Scientist: The target is a DUF6881 domain-containing protein from Pseudomonadota, possibly a single domain of it: MNFIRVNWKHDLPSEPTTIYSEVDDSGWELRKVEVFANGAMGYASKLKSAGGTGLSKEPLPSLNEIAIDPQFDPVVISPDDFERIWKTAAS

The starting nanobody is: QVQLQESGGGLVEAGGSLRLSCLGSGLISSFVSVGWFRQAPGKEREFVASIIIEGGRTNYADSVKGRFTISRDNAKNTVYLQMSSLKPEDTAVYYCAGPKSDLLYVWGQGTQVTVSS

The two are predicted to dock like this:
């Protein structure tokens, strides 16, 4: 089980600037939070979703693969860091 | 499923020019961005250039700035990489790719560019 944060460098208001993911050992996304430039958030889990956010329908690539494109800046985060943003988005 | 297909690779002398094309099987405008990546033998795949389809903002790796230009033609459903002042170190398989969702990329099969000294 890994928790990741991906900063996404762009100027588009319609796309998230930060993506948080809880990912299982096979690469499947279990929970996701998307944060937009204006501070709006979307979230998704198996049971519910909001803000237009959906779970990946395929396993996520590794952090090294994501980082090949410099518009993305992935990092491993703690479970506690993920839980804080999850509670903020999903409450 | 949208697919991407590269063309335009080949053998070119150092200092020469080449234009690569990336054609989408579906609308290229459905991608947030499309980019070019390259992989030389024994090396990791690296970023070359990208274009945000809406608005046309471009980004380039430092190693190609001033020599390569990425552009798009929505009417032809194609993204181009114009390469100039080519160097032997530009020799690689070039891939076009873009996200079909936030982090999941569609990749082309690649086109070989070989720059002779």
């Amino acid at each position: 089980m890994n928790f990741i944060r991906v900063n996404w460098k762009h100027d588009l208001p319609s796309e998230p600037t930060t993506i948080y993911s809880e990912v299982d050992d096979s690469g499947w996304e279990l929970r996701k939070v998307e944060v937009f430039a204006n501070g709006a958030m979307g979230y998704a889990s198996k049971l519910k979703s909001a803000g237009g956010t959906g779970l990946s329908k395929e396993p996520l690539p590794s952090l090294n693969e994501i980082a090949i494109d410099p518009q993305f800046d992935p990092v491993v985060i703690s479970p506690d860091d993920f839980e804080r943003i999850w509670k903020t988005a999903a409450s | 499923q949208v697919q991407l297909q590269e063309s335009g690779g080949g053998l070119v002398e150092a200092g020469g020019s080449l234009r690569l094309s990336c054609l989408g099987s579906g609308l290229i405008s459905s991608f947030v961005s499309v980019g070019w990546f390259r992989q030389a033998p024994g090396k990791e795949r690296e970023f070359v250039a990208s274009i945000i389809i809406e608005g046309g903002r471009t980004n380039y790796a430092d190693s190609v700035k001033g020599r390569f230009t990425i552009s798009r033609d929505n009417a032809k459903n194609t993204v181009y990489l114009q390469m100039s002042s080519l160097k032997p170190e530009d020799t690689a398989v070039y891939y076009c790719a873009g996200p079909k969702s936030d982090l999941l990329y569609v990749w082309g099969q690649g086109t070989q560019v070989t720059v002779s000294s």

How does it sit?

Colleague: The structures and binding effects are all computed, not measured, so they may be mistaken. Numbering is sequential along each chain, without an antibody scheme.

In CDR1, V32 rests against the target's W8 and E15, and S33 hydrogen-bonds to its Q71. Framework residues F37 and F47 cover target I68, D69 and P70, while R57 in CDR2 forms a salt bridge with target D11. In CDR3, D102 pairs with target K32 but lies near the like-charged E34. L103 meets target V6, I19, I66 and F72, L104 meets target E58, and Y105 reaches target D69 and F72. This design is our initial reference.

Scientist: What does N59W do in CDR2, where the asparagine only grazes target P70?

Colleague: It is predicted to improve binding and becomes the reference. The tryptophan lies against target K9, P70 and Q71, though R57 loses its salt bridge. The broad ring may suit this loop surface better than asparagine's amide.

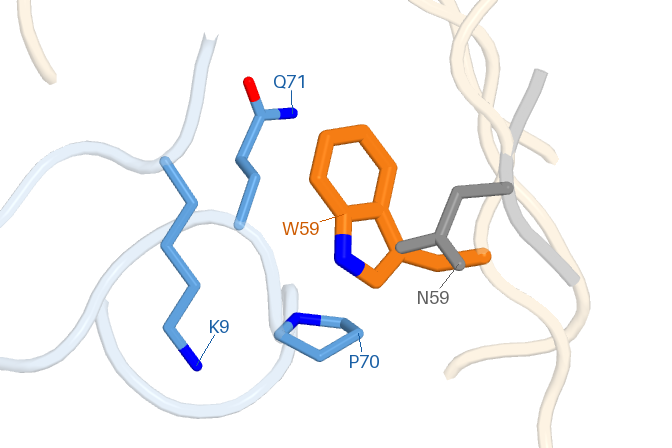
N59W beside target K9, P70 and Q71, with the old side chain gray, the new one orange and target residues blue. Here and below, any dashes link polar atoms that lie close in one sampled model; the discussion ignores those that don't recur across predictions.

Scientist: And Y105I? The tyrosine hydrogen-bonds to target D69 and touches F72.

Colleague: The modelled interface deteriorates, so Y105 stays. Isoleucine contacts target P61 instead. The binder's S50 picks up a hydrogen bond to D69, but that apparently cannot replace the tyrosine's hydroxyl and ring.

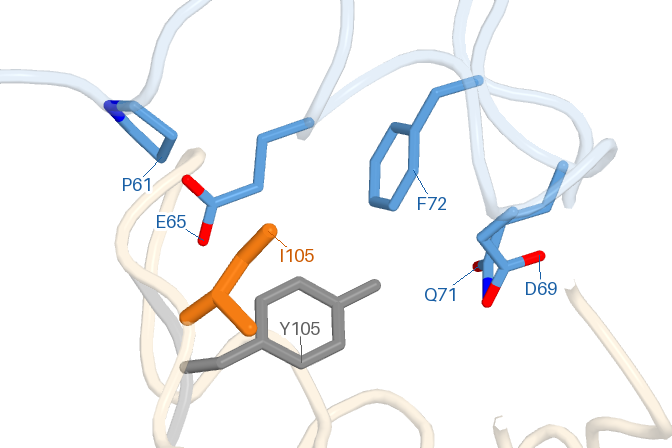
Y105I with target P61, E65, D69, Q71 and F72.

Scientist: I52 in CDR2 leans on target L12. What about I52F?

Colleague: Predicted binding improves, and the edit is carried forward. Phenylalanine keeps L12 and adds target H10 and Q71, while R57's salt bridge returns. The ring probably fills the space between two target loops more fully.

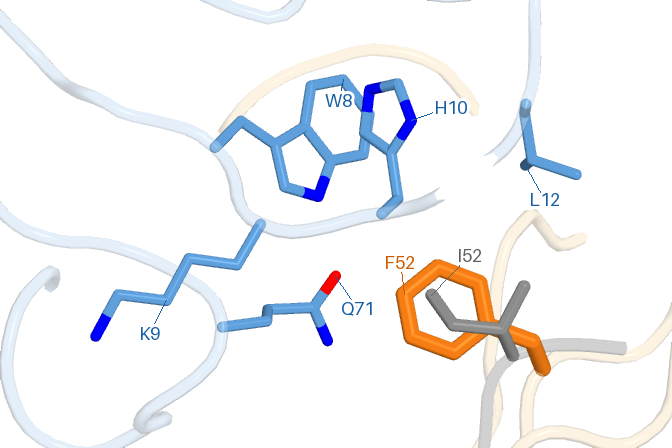
I52F with target W8, K9, H10, L12 and Q71.

Scientist: What happens with R57K, at the residue that pairs with target D11?

Colleague: Predicted binding is about the same, and the reference keeps arginine. Lysine makes only glancing contact with D11, which suggests the salt bridge contributes little.

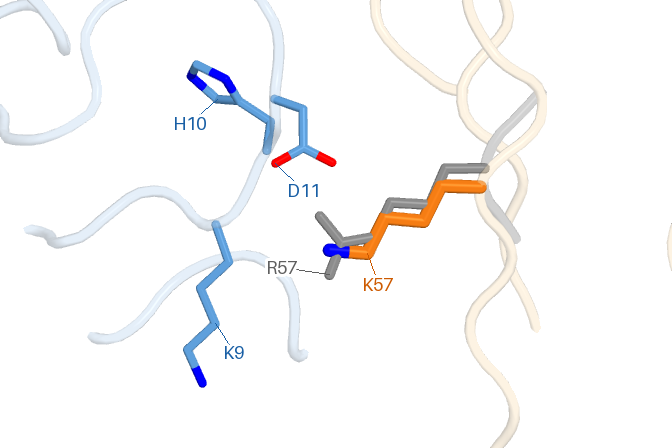
R57K near target K9, H10 and D11.

Scientist: In CDR3, P99 touches target F72. How does P99V fare?

Colleague: The modelled interface improves, making this variant the reference. Valine also touches F72, but its neighbours shift. S101 gains target W8 and P16, while L103 loses target I66, Y105 loses F72, and R57's bridge opens. Removing proline's backbone constraint may let the loop settle more favorably.

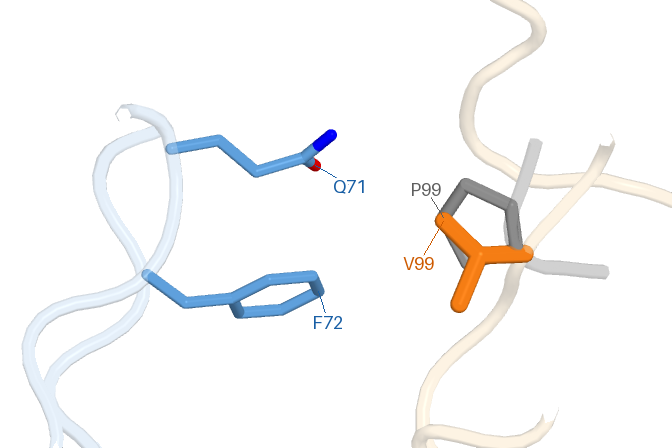
P99V beside target Q71 and F72.

Scientist: L103 now contacts target I19 and F72. What does L103S do?

Colleague: It is predicted to impair binding severely, so leucine stays. Serine touches target I66 and F72. The binder's S101 loses its contacts, L104 leaves target E58, and D102 approaches the like-charged target E34. A polar hydroxyl probably sits poorly in this hydrophobic patch.

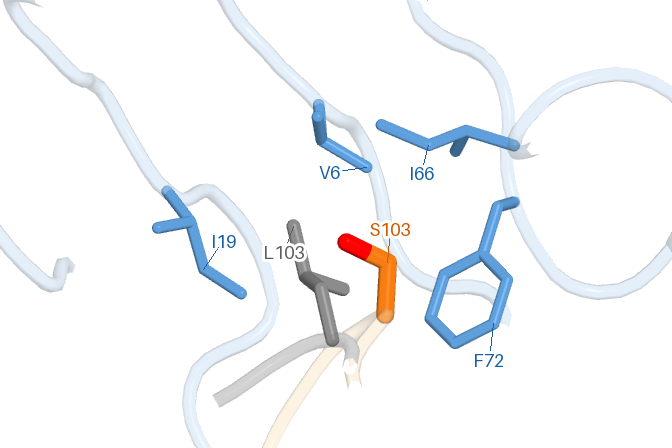
L103S among target V6, I19, I66 and F72.

Scientist: And S33D, where the serine hydrogen-bonds to target Q71?

Colleague: The modelled interface deteriorates sharply, and the edit is dropped. Aspartate still bonds to Q71, but it brings a negative charge close to target D69. Repulsion is a likely cost.

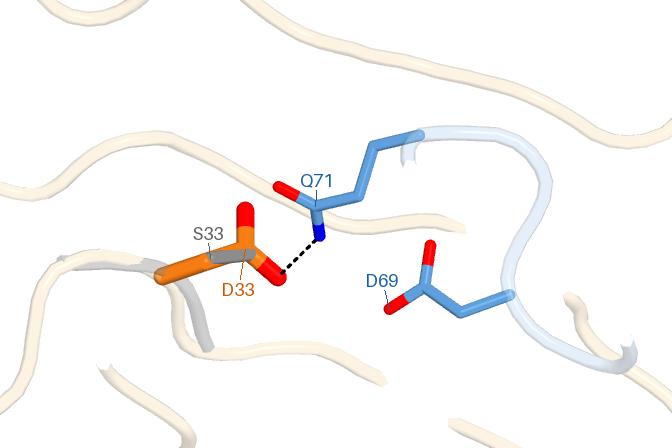
S33D beside target D69 and Q71.

Scientist: What about L103A, again replacing the leucine against target I19 and F72?

Colleague: Predicted binding hardly changes, and the reference stands. Like serine, alanine touches target I66 and F72, and S101 loses its contacts. Here, though, the binder's K100 gains a salt bridge with target E58, and V99 reaches target W8. Serine's penalty therefore seems more about polarity than size, although those new contacts may compensate for lost bulk.

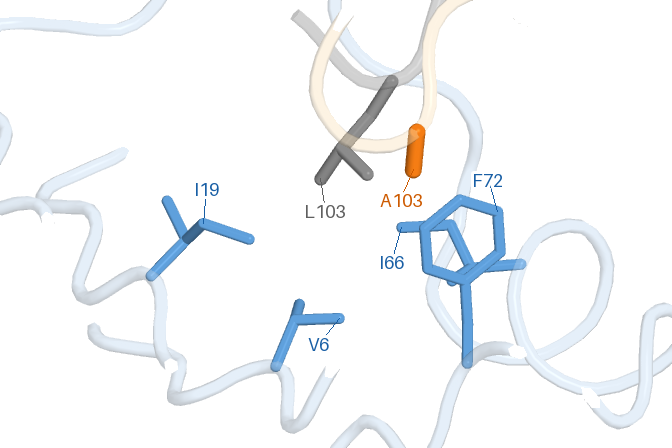
L103A among target V6, I19, I66 and F72.

Scientist: S33F puts a ring in place of the hydroxyl that bonds to target Q71. What follows?

Colleague: A large loss in predicted binding, so serine remains. Phenylalanine touches target W8, D69, Q71 and F72, but the hydrogen bond disappears, as do F37's contact with D69 and S101's contacts. The ring probably crowds the site and disturbs its neighbours.

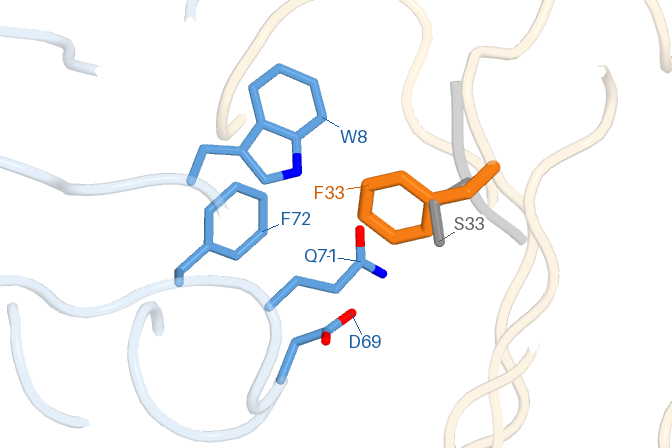
S33F with target W8, D69, Q71 and F72.

Scientist: How about Y105V? The tyrosine still rests on target D69 and hydrogen-bonds to it.

Colleague: This edit is predicted to impair binding greatly and is not kept. Valine makes no lasting contact with the target, and S101 again loses its contacts. As with isoleucine, the side chain seems to lack both the reach and the hydrogen-bond donor needed for D69.

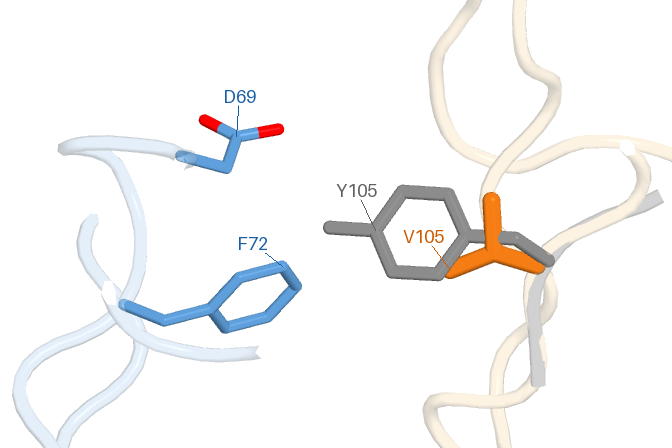
Y105V with target D69 and F72.

Scientist: S101 lies against target W8 and P16. What does S101P do?

Colleague: The modelled interface deteriorates, and serine stays. Proline only brushes target W8 and E15, although L103 gains W8. Since L103A sheds the same S101 contacts without a clear cost, proline's restriction of the backbone may be the greater problem.

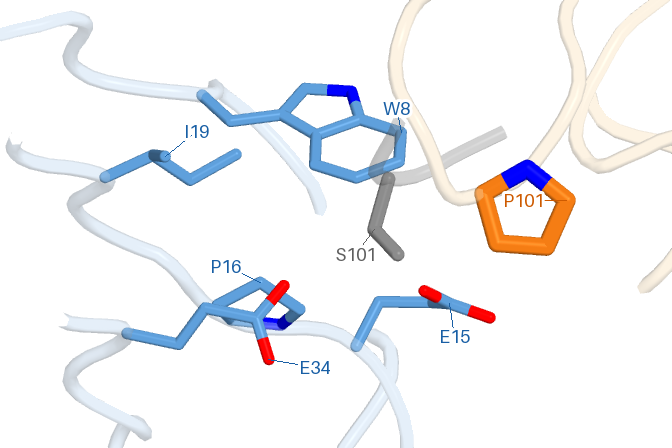
S101P with target W8, E15, P16, I19 and E34.

Scientist: F52Y adds a hydroxyl to the ring touching target H10, L12 and Q71. How does that variant compare?

Colleague: It is predicted to impair binding, so the reference keeps phenylalanine. Tyrosine hydrogen-bonds to target Q71 and the backbone of K9, but loses L12, and the binder's F47 loses target D69. The new bonds may not repay the lost packing and the cost of stripping water from the hydroxyl.

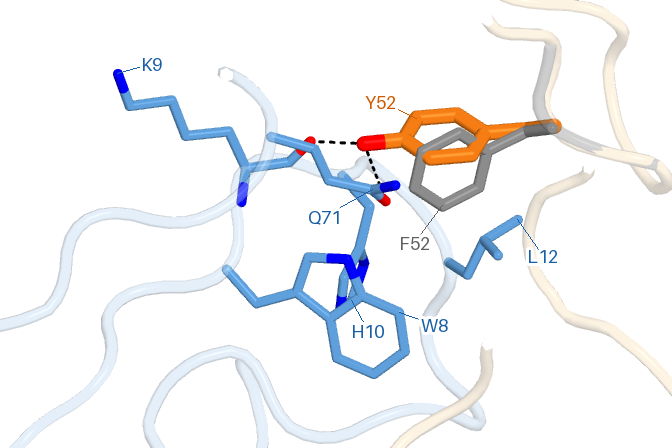
F52Y with target W8, K9, H10, L12 and Q71.

Scientist: And L103M, at the leucine beside target I19 and F72?

Colleague: The prediction is essentially level, so leucine is retained. Methionine keeps both contacts and adds target V6 and I66. As with alanine, K100 pairs with target E58 and V99 reaches target W8, while S101 loses its contacts. The patch seems to accept nonpolar side chains of several sizes without rewarding extra contact.

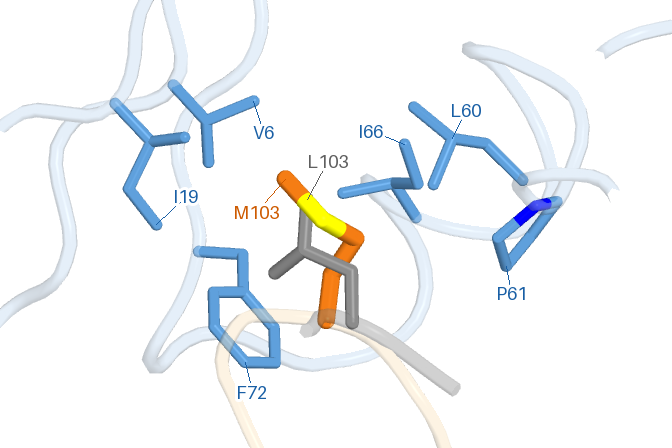
L103M among target V6, I19, L60, P61, I66 and F72.

Scientist: Its neighbour L104 rests on target E58 and L60. What about L104P?

Colleague: The modelled interface deteriorates, and the edit is set aside. Proline keeps both contacts and adds target P61. However, S101 trades its packing for a hydrogen bond to target E15, and D102 comes near the like-charged target E29. The cost may lie in this reshaping of CDR3.

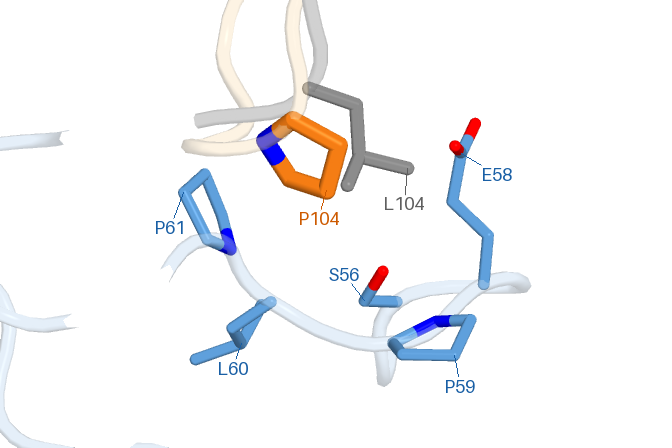
L104P with target S56, E58, P59, L60 and P61.

Scientist: W59 covers target K9, P70 and Q71. What happens with W59S?

Colleague: Predicted binding stays roughly where it is, and tryptophan remains. Serine has no persistent target contact, while R57 regains its bridge and Y105 regains target F72. Those gains might offset the ring's loss, or the earlier benefit may have come partly from removing asparagine. The contacts do not settle it.

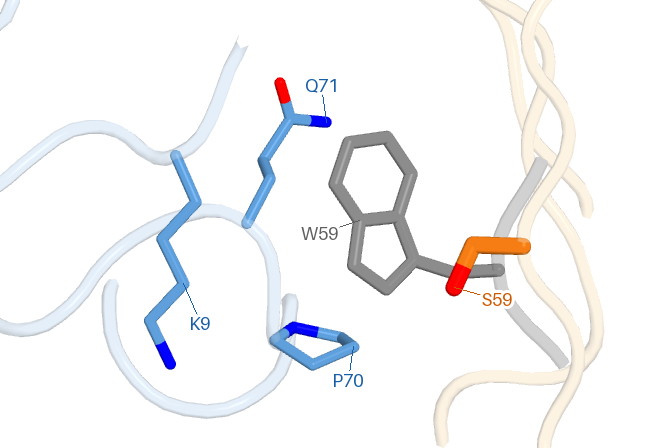
W59S beside target K9, P70 and Q71.

Scientist: What does S33I do, replacing the serine bonded to target Q71?

Colleague: It is predicted to impair binding heavily and is discarded. Isoleucine touches target W8, Q71 and F72 without the hydrogen bond. The binder's F37, E54 and W59 lose target D69, L12 and P70 respectively, despite new hydrogen bonds elsewhere. Nonpolar bulk again appears ill-suited here.

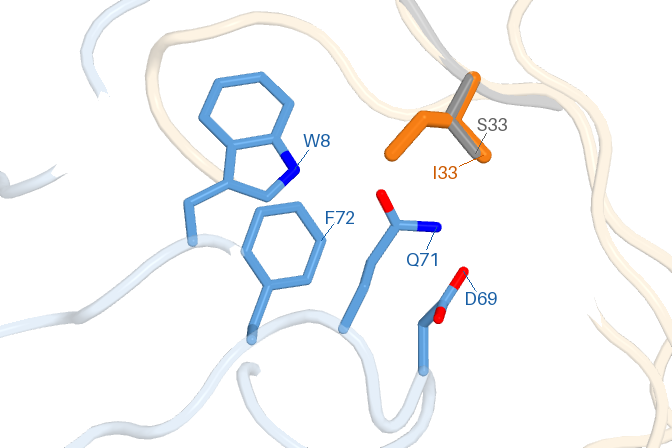
S33I with target W8, D69, Q71 and F72.

Scientist: And S33T, at that same partner of target Q71?

Colleague: The modelled interface is about as good as before, and the reference keeps serine. Threonine preserves the hydrogen bond and also rests against Q71. Together, the variants here suggest a need for a small, uncharged hydrogen-bonding side chain.

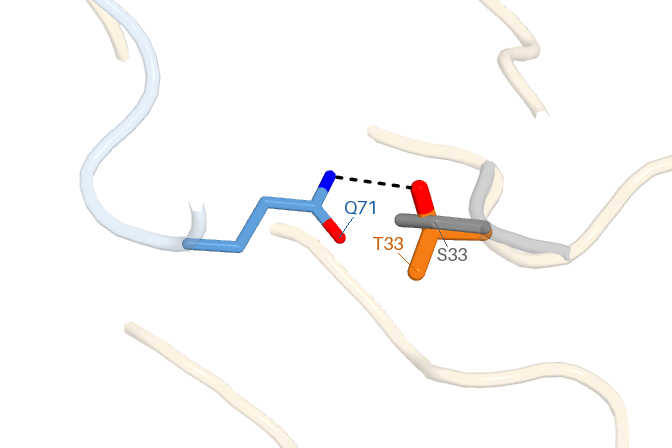
S33T beside target Q71.

Scientist: Which design comes out best overall?

Colleague: The one carrying N59W, I52F and P99V. It is predicted to bind far better than the start, and its interface is modelled with confidence. Its sequence is: QVQLQESGGGLVEAGGSLRLSCLGSGLISSFVSVGWFRQAPGKEREFVASIFIEGGRTWYADSVKGRFTISRDNAKNTVYLQMSSLKPEDTAVYYCAGVKSDLLYVWGQGTQVTVSS

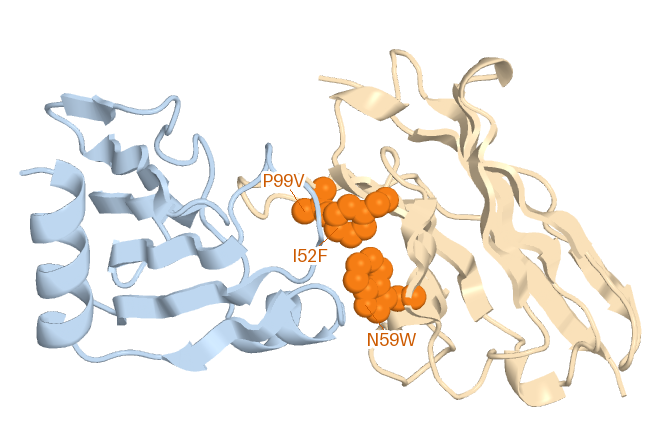
The whole final complex, with the target pale blue, the binder pale orange, and W59, F52 and V99 as orange spheres.

Scientist: So what does this target want from a binder?

Colleague: The predictions favor precise polar contacts with the target's D69 and Q71, surrounded by nonpolar packing. On the binder, that means tyrosine at 105 for D69, and serine or threonine at 33 for Q71. They favor phenylalanine at 52 against target H10, L12 and Q71, valine over proline at 99 beside target F72, and a nonpolar residue at 103, whether leucine, alanine or methionine. Tryptophan beats asparagine at 59, though serine does about as well in the final design, and R57's salt bridge looks dispensable.

They disfavor negative charge or nonpolar bulk at 33, serine at 103, branched aliphatic residues at 105, an added hydroxyl at 52, and proline at 101 or 104. Extra contacts alone do not reliably improve predicted binding.